# Fitting antibody loops to a mixed greasy and polar surface on a GNAT acetyltransferase

The chemical problem here is a surface that asks for opposite things within a few ångströms. Greasy side chains sit beside histidine, arginine and asparagine, and a nearby strand offers backbone groups that want hydrogen-bonding partners. A binder has to bury the first kind without stranding the second. The target is a GNAT family acetyltransferase from a Lachnospiraceae bacterium, possibly one domain of it, and the binder is an antibody Fv with a heavy and a light chain.

Every structure and every outcome below is computed by a structure prediction model, and no experiment has tested any of it.

Target sequence: MIQTDMLHRPNLNYIKKERFTGSLNGLRYAIYKEVRDEEHTVLMACSYPEPFCFEKTPEEQKKYKEFEFSEEGLNEAINWLGSEE

Starting Fv, heavy then light chain: VH: DVQLQESGPSLVKPSQTLSLTCSVTGDSISNNWWSWIRKFPGNRLEYMGFVIYNGLTHYNPSLKSRISITRDTSKNQYYLDLNSVTTEDTATYYCANNGTAYWGQGTLVTVSA VL: DIVLTQSPATLSVTPGNSVSLSCRASQSVDSYLHWYQQKSHESPRLLIKYASQSVSGIPSRFSGSGSGTDFTLSINSVETEDFGMYFCQQDNGPHPTFGGGTKLEIK

Predicted complex (target, then binder):
Amino acid sequence: MIQTDMLHRPNLNYIKKERFTGSLNGLRYAIYKEVRDEEHTVLMACSYPEPFCFEKTPEEQKKYKEFEFSEEGLNEAINWLGSEE
Amino acid sequence: DVQLQESGPSLVKPSQTLSLTCSVTGDSISNNWWSWIRKFPGNRLEYMGFVIYNGLTHYNPSLKSRISITRDTSKNQYYLDLNSVTTEDTATYYCANNGTAYWGQGTLVTVSA
Amino acid sequence: DIVLTQSPATLSVTPGNSVSLSCRASQSVDSYLHWYQQKSHESPRLLIKYASQSVSGIPSRFSGSGSGTDFTLSINSVETEDFGMYFCQQDNGPHPTFGGGTKLEIK
Repeated sequence: MIQTDMLHRPNLNYIKKERFTGSLNGLRYAIYKEVRDEEHTVLMACSYPEPFCFEKTPEEQKKYKEFEFSEEGLNEAINWLGSEE
Repeated sequence: DVQLQESGPSLVKPSQTLSLTCSVTGDSISNNWWSWIRKFPGNRLEYMGFVIYNGLTHYNPSLKSRISITRDTSKNQYYLDLNSVTTEDTATYYCANNGTAYWGQGTLVTVSA
Repeated sequence: DIVLTQSPATLSVTPGNSVSLSCRASQSVDSYLHWYQQKSHESPRLLIKYASQSVSGIPSRFSGSGSGTDFTLSINSVETEDFGMYFCQQDNGPHPTFGGGTKLEIK
């Protein structure tokens, strides 16, 4: 759970420009901006196996979920990644 | 109040793994965000990475997969492992909660033959 | 990485006078800039969060200002317990970075 007074947390200003990546339970994850059309932007979360980076991992091995591009959507994405096995 | 205390060896030889423990009281490590930061000689600070309430981790890319941050919720502890150390890893190591808001006392680790 | 440049490196001041410490970011960090104090043999202590927000338990003589790339920590009427190191830290990127510090010492 993201707390509003927490220093250092994933930041939407960064995620607008770059994928935010890391590890969880032996899997890797990525959180990033996805533009659907000129007025519809979403927050994508992806979990994928080791050993390769996001770009080198085959698409069939990736699991995706879409969230609102907002602080609440980011919190939901982080919690969804924690629920993946 | 939350208290954090670093522990581990004060001397590590080059090429070995530096392993530290942060013992937490006053809060559960299944809450919040838990970090490692180090301070080199000359007062330069480097953020190393975090583990959060659900086990999600993120590491400073400069540490190039040498770093691992893990936890044991039953002991209310989280850990730093830094592999393949050199003398340039000599630093005071701090654990911190709430990201970088509240810091432990720090422990000096010297990497020397 | 976002580079934070603190100036001056050392600041000598007589207790009772006021000082300002500068932190400059290599790119905008909006208001995601924090200030810490570290006295000899102590851990860092958070002084100011989010550029200008107060922190409970910190004397009101500490204040912060700025946004974007230019930030200032002000200490009004410096007291003897204020001498030590001061660091800025940004958290608008994927991981925090710290400035090189300003040493505040007695003149």

Numbering runs sequentially along each chain. In the starting model, the heavy chain covers target I2, M6, F20 to L24 and the helix around I78, while the light chain covers L7, H8 and N11 to Y14. Each mutant below is compared with the reference, meaning the best design so far.

## 1. Heavy 57 and heavy 100

The mutations are T to S at heavy position 57, in CDR-H2, and T to L at heavy position 100, in CDR-H3. Together they are predicted to diminish binding greatly, so the reference stays as it was. In the reference, heavy T57 pairs backbone to backbone with target S23, adds a side-chain hydrogen bond to the S23 backbone, and reaches Y29 through its own backbone. Heavy T100 only grazes L7. The mutant has no reliable modelled placement, so its contacts can't explain the drop or divide the blame.

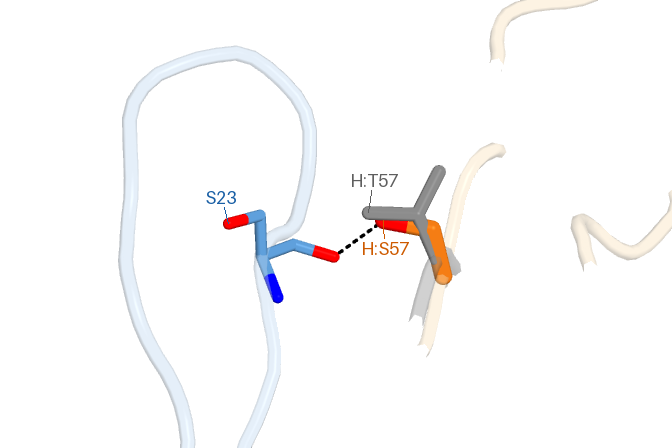
Close-up of T to S at heavy position 57 near target S23, with the old side chain in gray, the new one in orange and the target's residue in blue. These views use one predicted model apiece and draw its polar contacts as dashes; only those that persist from model to model count as bonds in the text.

## 2. Heavy 98 and heavy 100

Now N to G at heavy position 98 joins T to L at heavy position 100, both in CDR-H3. This mutant is computed to be far less favorable than the reference, which is kept. Heavy N98 starts with a backbone-to-backbone hydrogen bond to target L7. Glycine could in principle still make such a bond, but it has no side chain and is more flexible, which may loosen the loop. The model gives no trustworthy pose to check that against.

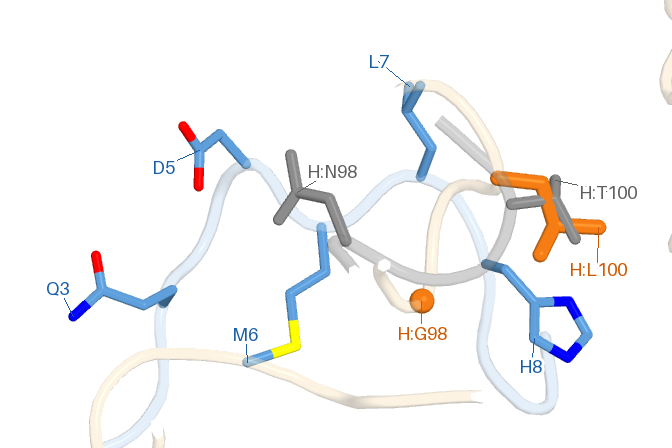
Close-up of N to G at heavy position 98 and T to L at heavy position 100, with target Q3, D5, M6, L7 and H8.

## 3. Light 93 and light 94

Two neighbors in CDR-L3 change: G to Y at light position 93 and P to I at light position 94. The pair is predicted to destabilize the complex strongly, and the reference is unchanged. Light P94 rests against target Y14, and light G93 lies just at the edge of it. The new tyrosine is much bulkier than glycine, so crowding is a plausible cause, though the mutant's position is too uncertain to show it.

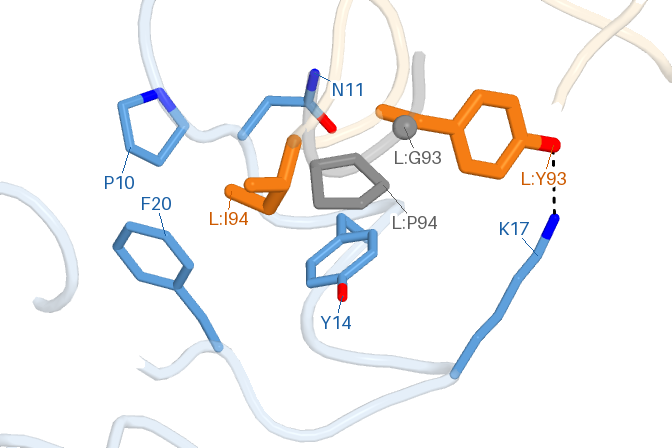
Close-up of P to I at light position 94 and G to Y at light position 93, with target P10, N11, Y14, K17 and F20.

## 4. Heavy 33 and light 91

The mutations are W to V at heavy position 33, in CDR-H1, and D to Y at light position 91, in CDR-L3. The mutant ranks about level with the reference in the predictions and is not carried forward. Heavy W33 spans target I2, M6, R9, P10 and I78, whereas valine touches only M6. On the light side, D91 contacts H8 and hydrogen-bonds to its backbone; Y91 keeps the H8 contact, adds R9 and bonds to the R9 backbone instead. The new light-chain contacts may offset what the smaller valine gives up.

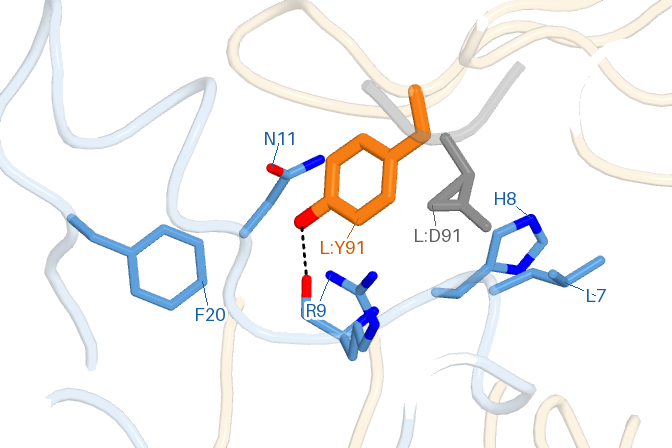
Close-up of D to Y at light position 91, with target L7, H8, R9, N11 and F20.

## 5. Heavy 57 and light 94

This mutant combines T to L at heavy position 57 with P to D at light position 94. It is predicted to boost binding by a large margin and becomes the reference, so heavy L57 and light D94 are carried forward. Heavy L57 loses the side-chain hydrogen bond to the target S23 backbone but keeps both backbone links, to S23 and Y29. Light D94 still rests against Y14. The contacts listed don't account for so large a gain, and the two mutations aren't separated.

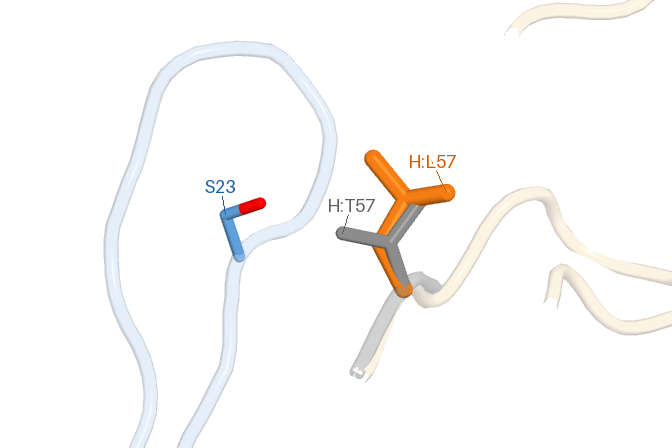
Close-up of T to L at heavy position 57 near target S23.

## 6. Heavy 98 and light 92

N to W at heavy position 98 comes with N to D at light position 92, in CDR-L3. The mutant ranks far lower than the reference, which stays. Heavy W98 gains contact with target H8, but heavy Y47 lets go of H8 and heavy H58 loses its bond to the T21 backbone. Light D92 gains a salt bridge with K17 and keeps its bond to N13, yet drops the one to N11. One reading is that the large indole disturbs its surroundings, so that the new charge pair can't compensate.

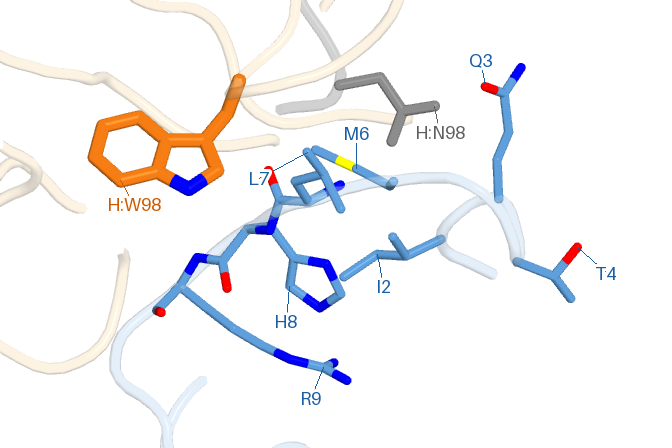
Close-up of N to W at heavy position 98, with target I2, Q3, T4, M6, L7, H8 and R9.

## 7. Heavy 52 and light 50

Here I to M at heavy position 52, in CDR-H2, is paired with Y to M at light position 50, in CDR-L2. The computed change is negligible, and the reference is retained. Heavy M52 reaches target I78, which isoleucine only brushes. Light Y50 contacts L7 and hydrogen-bonds to the M6 backbone, while M50 has no lasting contact with the target. Gains elsewhere, including a bond from light Y32 to R9, may balance that loss.

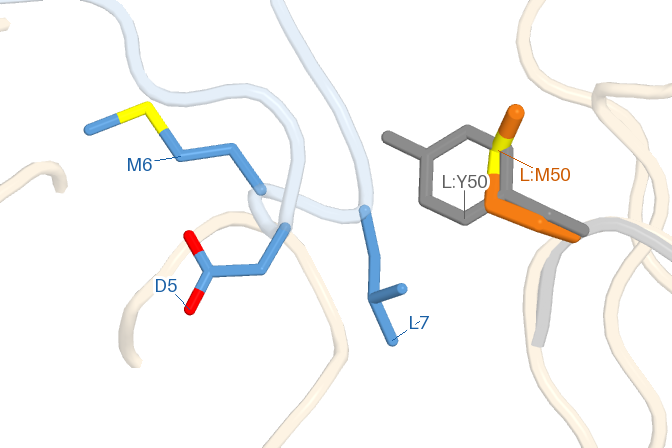
Close-up of Y to M at light position 50, with target D5, M6 and L7.

## 8. Heavy 27 and light 94

The mutations are D to A at heavy position 27, in CDR-H1, and D to I at light position 94. Binding is predicted to fall sharply, and the reference holds. Heavy position 27 doesn't touch the target before or after. Light I94 keeps target Y14 and even gains F20, so more greasy contact doesn't rescue this mutant. Losses appear elsewhere: heavy W33 leaves I78, and light N92 loses its bond to N13. Why they follow is not clear from the model.

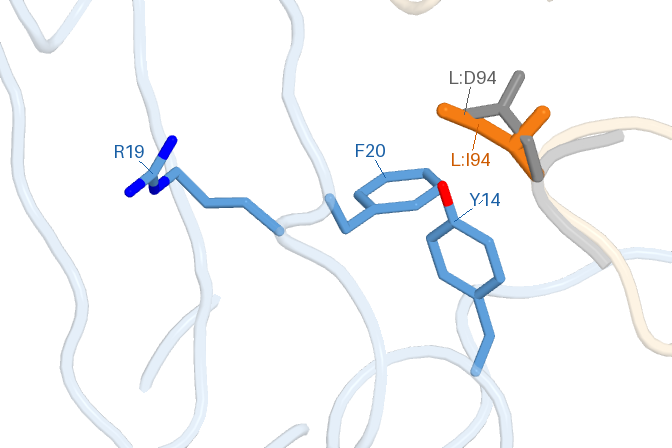
Close-up of D to I at light position 94, with target Y14, R19 and F20.

## 9. Heavy 58 and heavy 100

H to N at heavy position 58, in CDR-H2, is tested with T to I at heavy position 100. The mutant is computed to be unfavorable, plainly though not drastically, and is set aside. Heavy N58 keeps both the contact with target F20 and the bond to the T21 backbone, and I100 stays at the fringe of L7 and H8, as threonine does. The contacts leave this result unexplained.

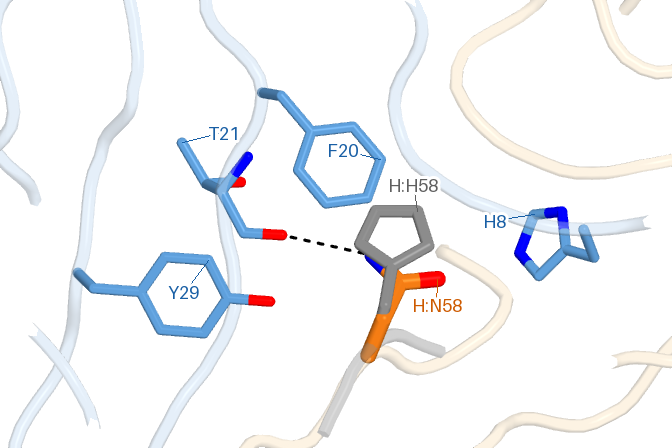
Close-up of H to N at heavy position 58, with target H8, F20, T21 and Y29.

## 10. Heavy 56 and light 94

This time L to N at heavy position 56, in CDR-H2, accompanies D to T at light position 94. The pair is predicted to weaken binding severely, leaving the reference in place. Heavy L56 sits against target L24 and Y29, a greasy spot where a polar asparagine is likely a poor match. Light D94 touches Y14. The mutant's own pose is unreliable, so neither mutation can be singled out.

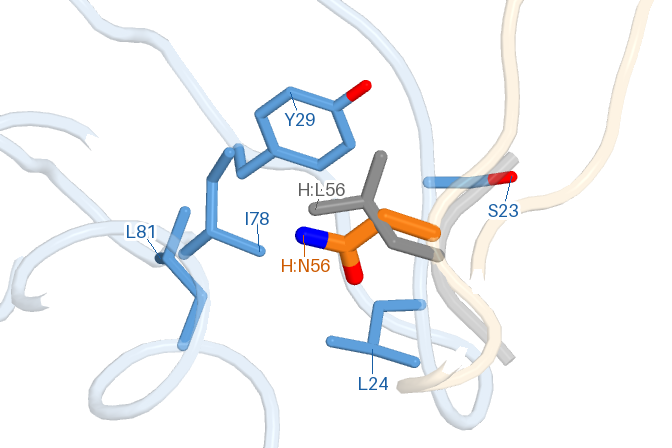
Close-up of L to N at heavy position 56, laid onto the earlier design's pose, with target S23, L24, Y29, I78 and L81.

## 11. Heavy 35 and heavy 99

Two small residues change: S to G at heavy position 35, in CDR-H1, and G to L at heavy position 99, in CDR-H3. The mutant ranks far below the reference, which carries on. Both original residues lie at the margin of target H8. Leucine adds bulk where there was none, which may be hard to accommodate, but no dependable model of the mutant exists to confirm it.

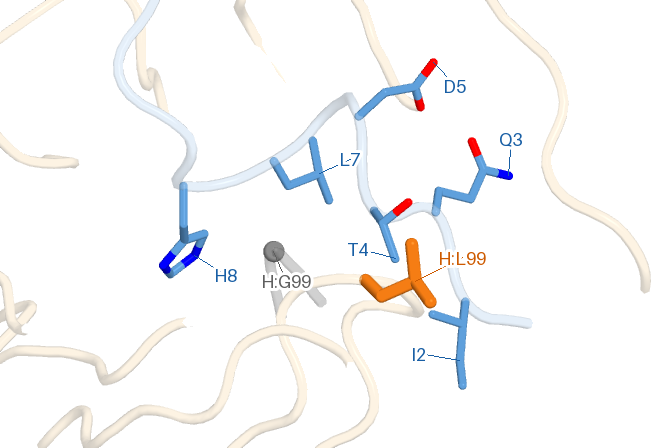
Close-up of G to L at heavy position 99, laid onto the earlier design's pose, with target I2, Q3, T4, D5, L7 and H8.

## 12. Heavy 57 and heavy 98

L to S at heavy position 57 is combined with N to F at heavy position 98. The complex is predicted to be strongly destabilized, and the reference keeps L57 and N98. Heavy S57 holds both backbone links and regains a side-chain bond to the target S23 backbone, so lost hydrogen bonding at 57 isn't the explanation. Heavy F98 contacts H8, while heavy H58 loses its bond to the T21 backbone. The bulk of phenylalanine may be what disturbs the fit.

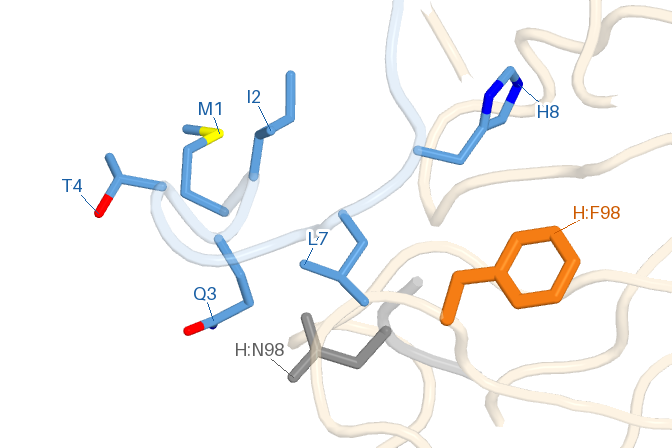
Close-up of N to F at heavy position 98, with target M1, I2, Q3, T4, L7 and H8.

## 13. Heavy 33 and heavy 55

W to F at heavy position 33 is joined by G to W at heavy position 55, in CDR-H2. This mutant is computed to be much worse, and the reference stands. Heavy F33 gives up target P10 and I78 but touches I2, M6, H8 and R9. Heavy W55 gains L24 and G82. Meanwhile heavy Y53 loses its bond to N79 and heavy N54 its bond to the I78 backbone. A large ring in place of glycine may push these polar neighbors out of position.

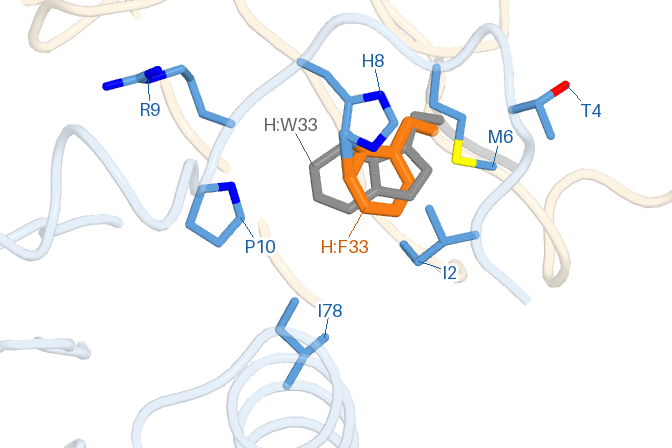
Close-up of W to F at heavy position 33, with target I2, T4, M6, H8, R9, P10 and I78.

## 14. Heavy 55 and heavy 99

Both glycines are replaced: G to I at heavy position 55 and G to Q at heavy position 99. Predicted binding drops heavily, with the reference again unchanged. Heavy G55 skims target S23 and L24, and heavy G99 skims H8. Both new side chains are larger, so lack of room is a reasonable guess, but the mutant has no firm pose to test it.

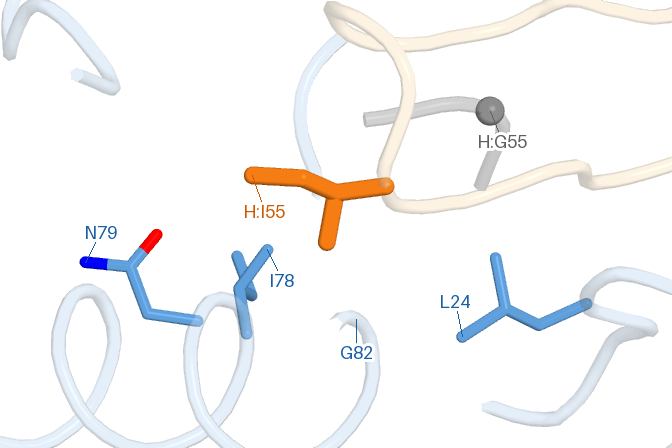
Close-up of G to I at heavy position 55, with target L24, I78, N79 and G82.

## 15. Heavy 58 and light 92

H to Y at heavy position 58 meets N to D at light position 92. The mutant ranks lower by a clear margin, and the reference remains. Heavy Y58 keeps target F20 but loses the bond to the T21 backbone. Light D92 again trades its N11 bond for a salt bridge with K17, keeping N13. The added charge pair evidently doesn't make up the difference in the computed ranking.

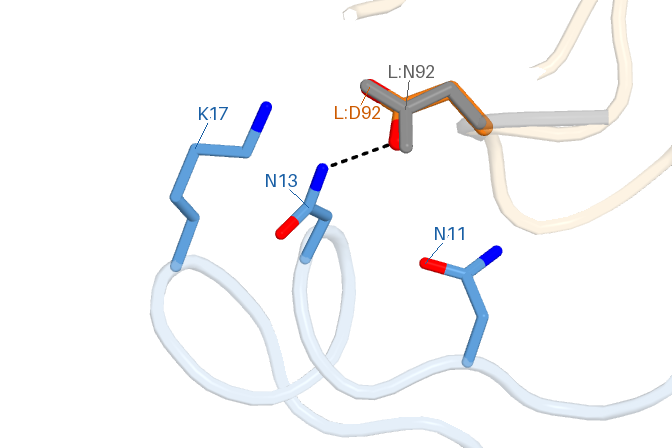
Close-up of N to D at light position 92, with target N11, N13 and K17.

## 16. Heavy 56 and light 96

L to W at heavy position 56 is paired with P to Q at light position 96, in CDR-L3. The outcome is a large predicted loss, and the reference is kept. Heavy L56 lies against target L24 and Y29, and light P96 against H8. Tryptophan is greasy too, so if position 56 contributes, size rather than polarity would be the likelier trouble. The mutant's placement is too uncertain to say.

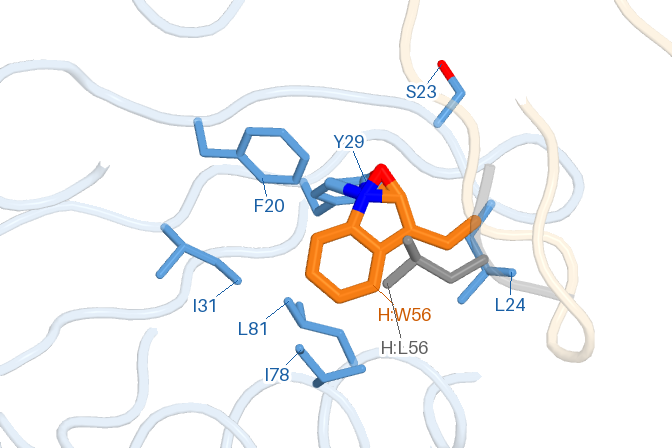
Close-up of L to W at heavy position 56, with target F20, S23, L24, Y29, I31, I78 and L81.

## 17. Heavy 101 and light 50

The mutations are A to L at heavy position 101, in CDR-H3, and Y to F at light position 50. They are predicted to stabilize the complex, a plain improvement, and this mutant becomes the reference with heavy L101 and light F50 added. Heavy A101 has no lasting target contact, while L101 reaches L7. Light F50 gives up the bond to the M6 backbone, keeps L7 and adds D5. More greasy surface around L7 is a likely contributor, but the pair doesn't show which mutation matters more.

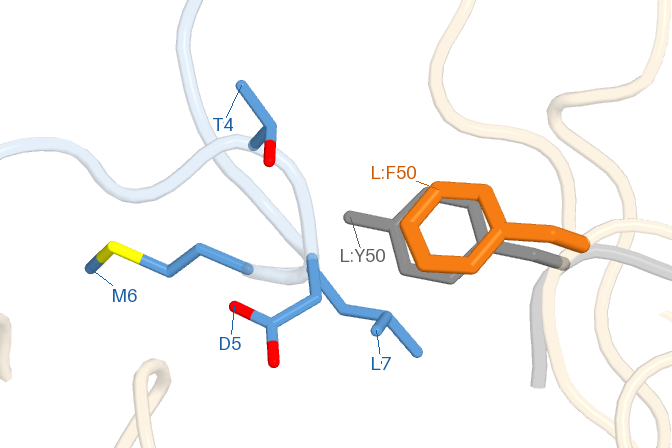
Close-up of Y to F at light position 50, with target T4, D5, M6 and L7.

## 18. Light 32 and light 92

Y to F at light position 32, in CDR-L1, comes with N to R at light position 92. The mutant is computed to be far less favorable, so the reference is not replaced. Light Y32 touches target N11, and light N92 hydrogen-bonds to N11 and N13. Arginine is larger and positively charged, with K17 in the neighborhood, so repulsion is possible. No settled pose is available to support that.

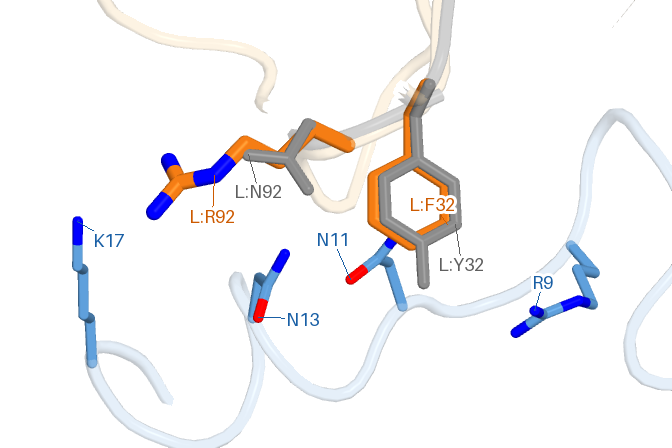
Close-up of N to R at light position 92 and Y to F at light position 32, laid onto the earlier design's pose, with target R9, N11, N13 and K17.

## The best design

The overall best is the mutant from trial 17. It differs from the start by T to L at 57 and A to L at 101 in the heavy chain, and by Y to F at 50 and P to D at 94 in the light chain. It is predicted to bind far better than the starting Fv.

Final Fv, heavy then light chain: VH: DVQLQESGPSLVKPSQTLSLTCSVTGDSISNNWWSWIRKFPGNRLEYMGFVIYNGLLHYNPSLKSRISITRDTSKNQYYLDLNSVTTEDTATYYCANNGTLYWGQGTLVTVSA VL: DIVLTQSPATLSVTPGNSVSLSCRASQSVDSYLHWYQQKSHESPRLLIKFASQSVSGIPSRFSGSGSGTDFTLSINSVETEDFGMYFCQQDNGDHPTFGGGTKLEIK

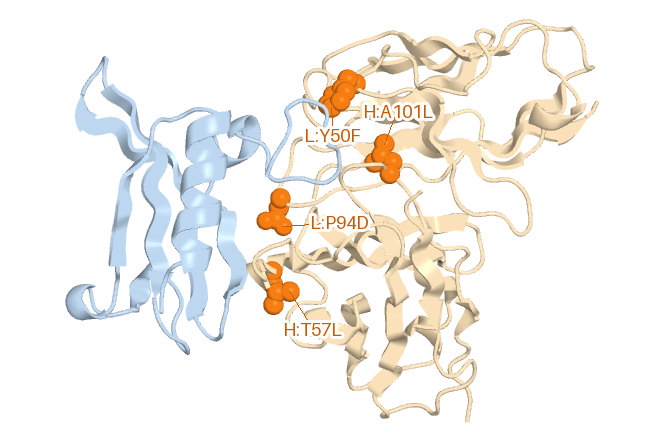
The whole final complex, with the target in pale blue, the binder in pale orange, and the side chains that differ from the start as orange spheres.

## What this target wants from a binder

The predictions favor greasy side chains of the right size over the greasy patches. Around target L7, that means leucine at heavy 101 and phenylalanine at light 50, though they were only tested together. Against L24 and Y29, leucine at heavy 56 is the safest choice, since the mutants carrying asparagine or tryptophan there both rank far lower. Tryptophan at heavy 33 covers the most ground, but valine came out level in one pair, so that position is less settled.

Along the strand, the backbone links from heavy 57 to S23 and Y29 persist with threonine, serine or leucine. Leucine is in the best design, and both serine mutants do poorly, always with a partner mutation. Histidine at heavy 58 is favored over asparagine and tyrosine.

The polar spots call for small, uncharged partners. Asparagine at light 92 serves N11 and N13, and neither aspartate nor arginine improves on it, even when aspartate gains a salt bridge. Asparagine at heavy 98 outranks glycine, phenylalanine and tryptophan. Aspartate at light 94 sits in the best design, while isoleucine and threonine there do badly, for reasons the contacts don't reveal.

What to avoid, as far as paired mutations can show, is bulk at the glycines, heavy 55 and 99 and light 93, and a larger greasy residue at heavy 100, which never helps in three attempts.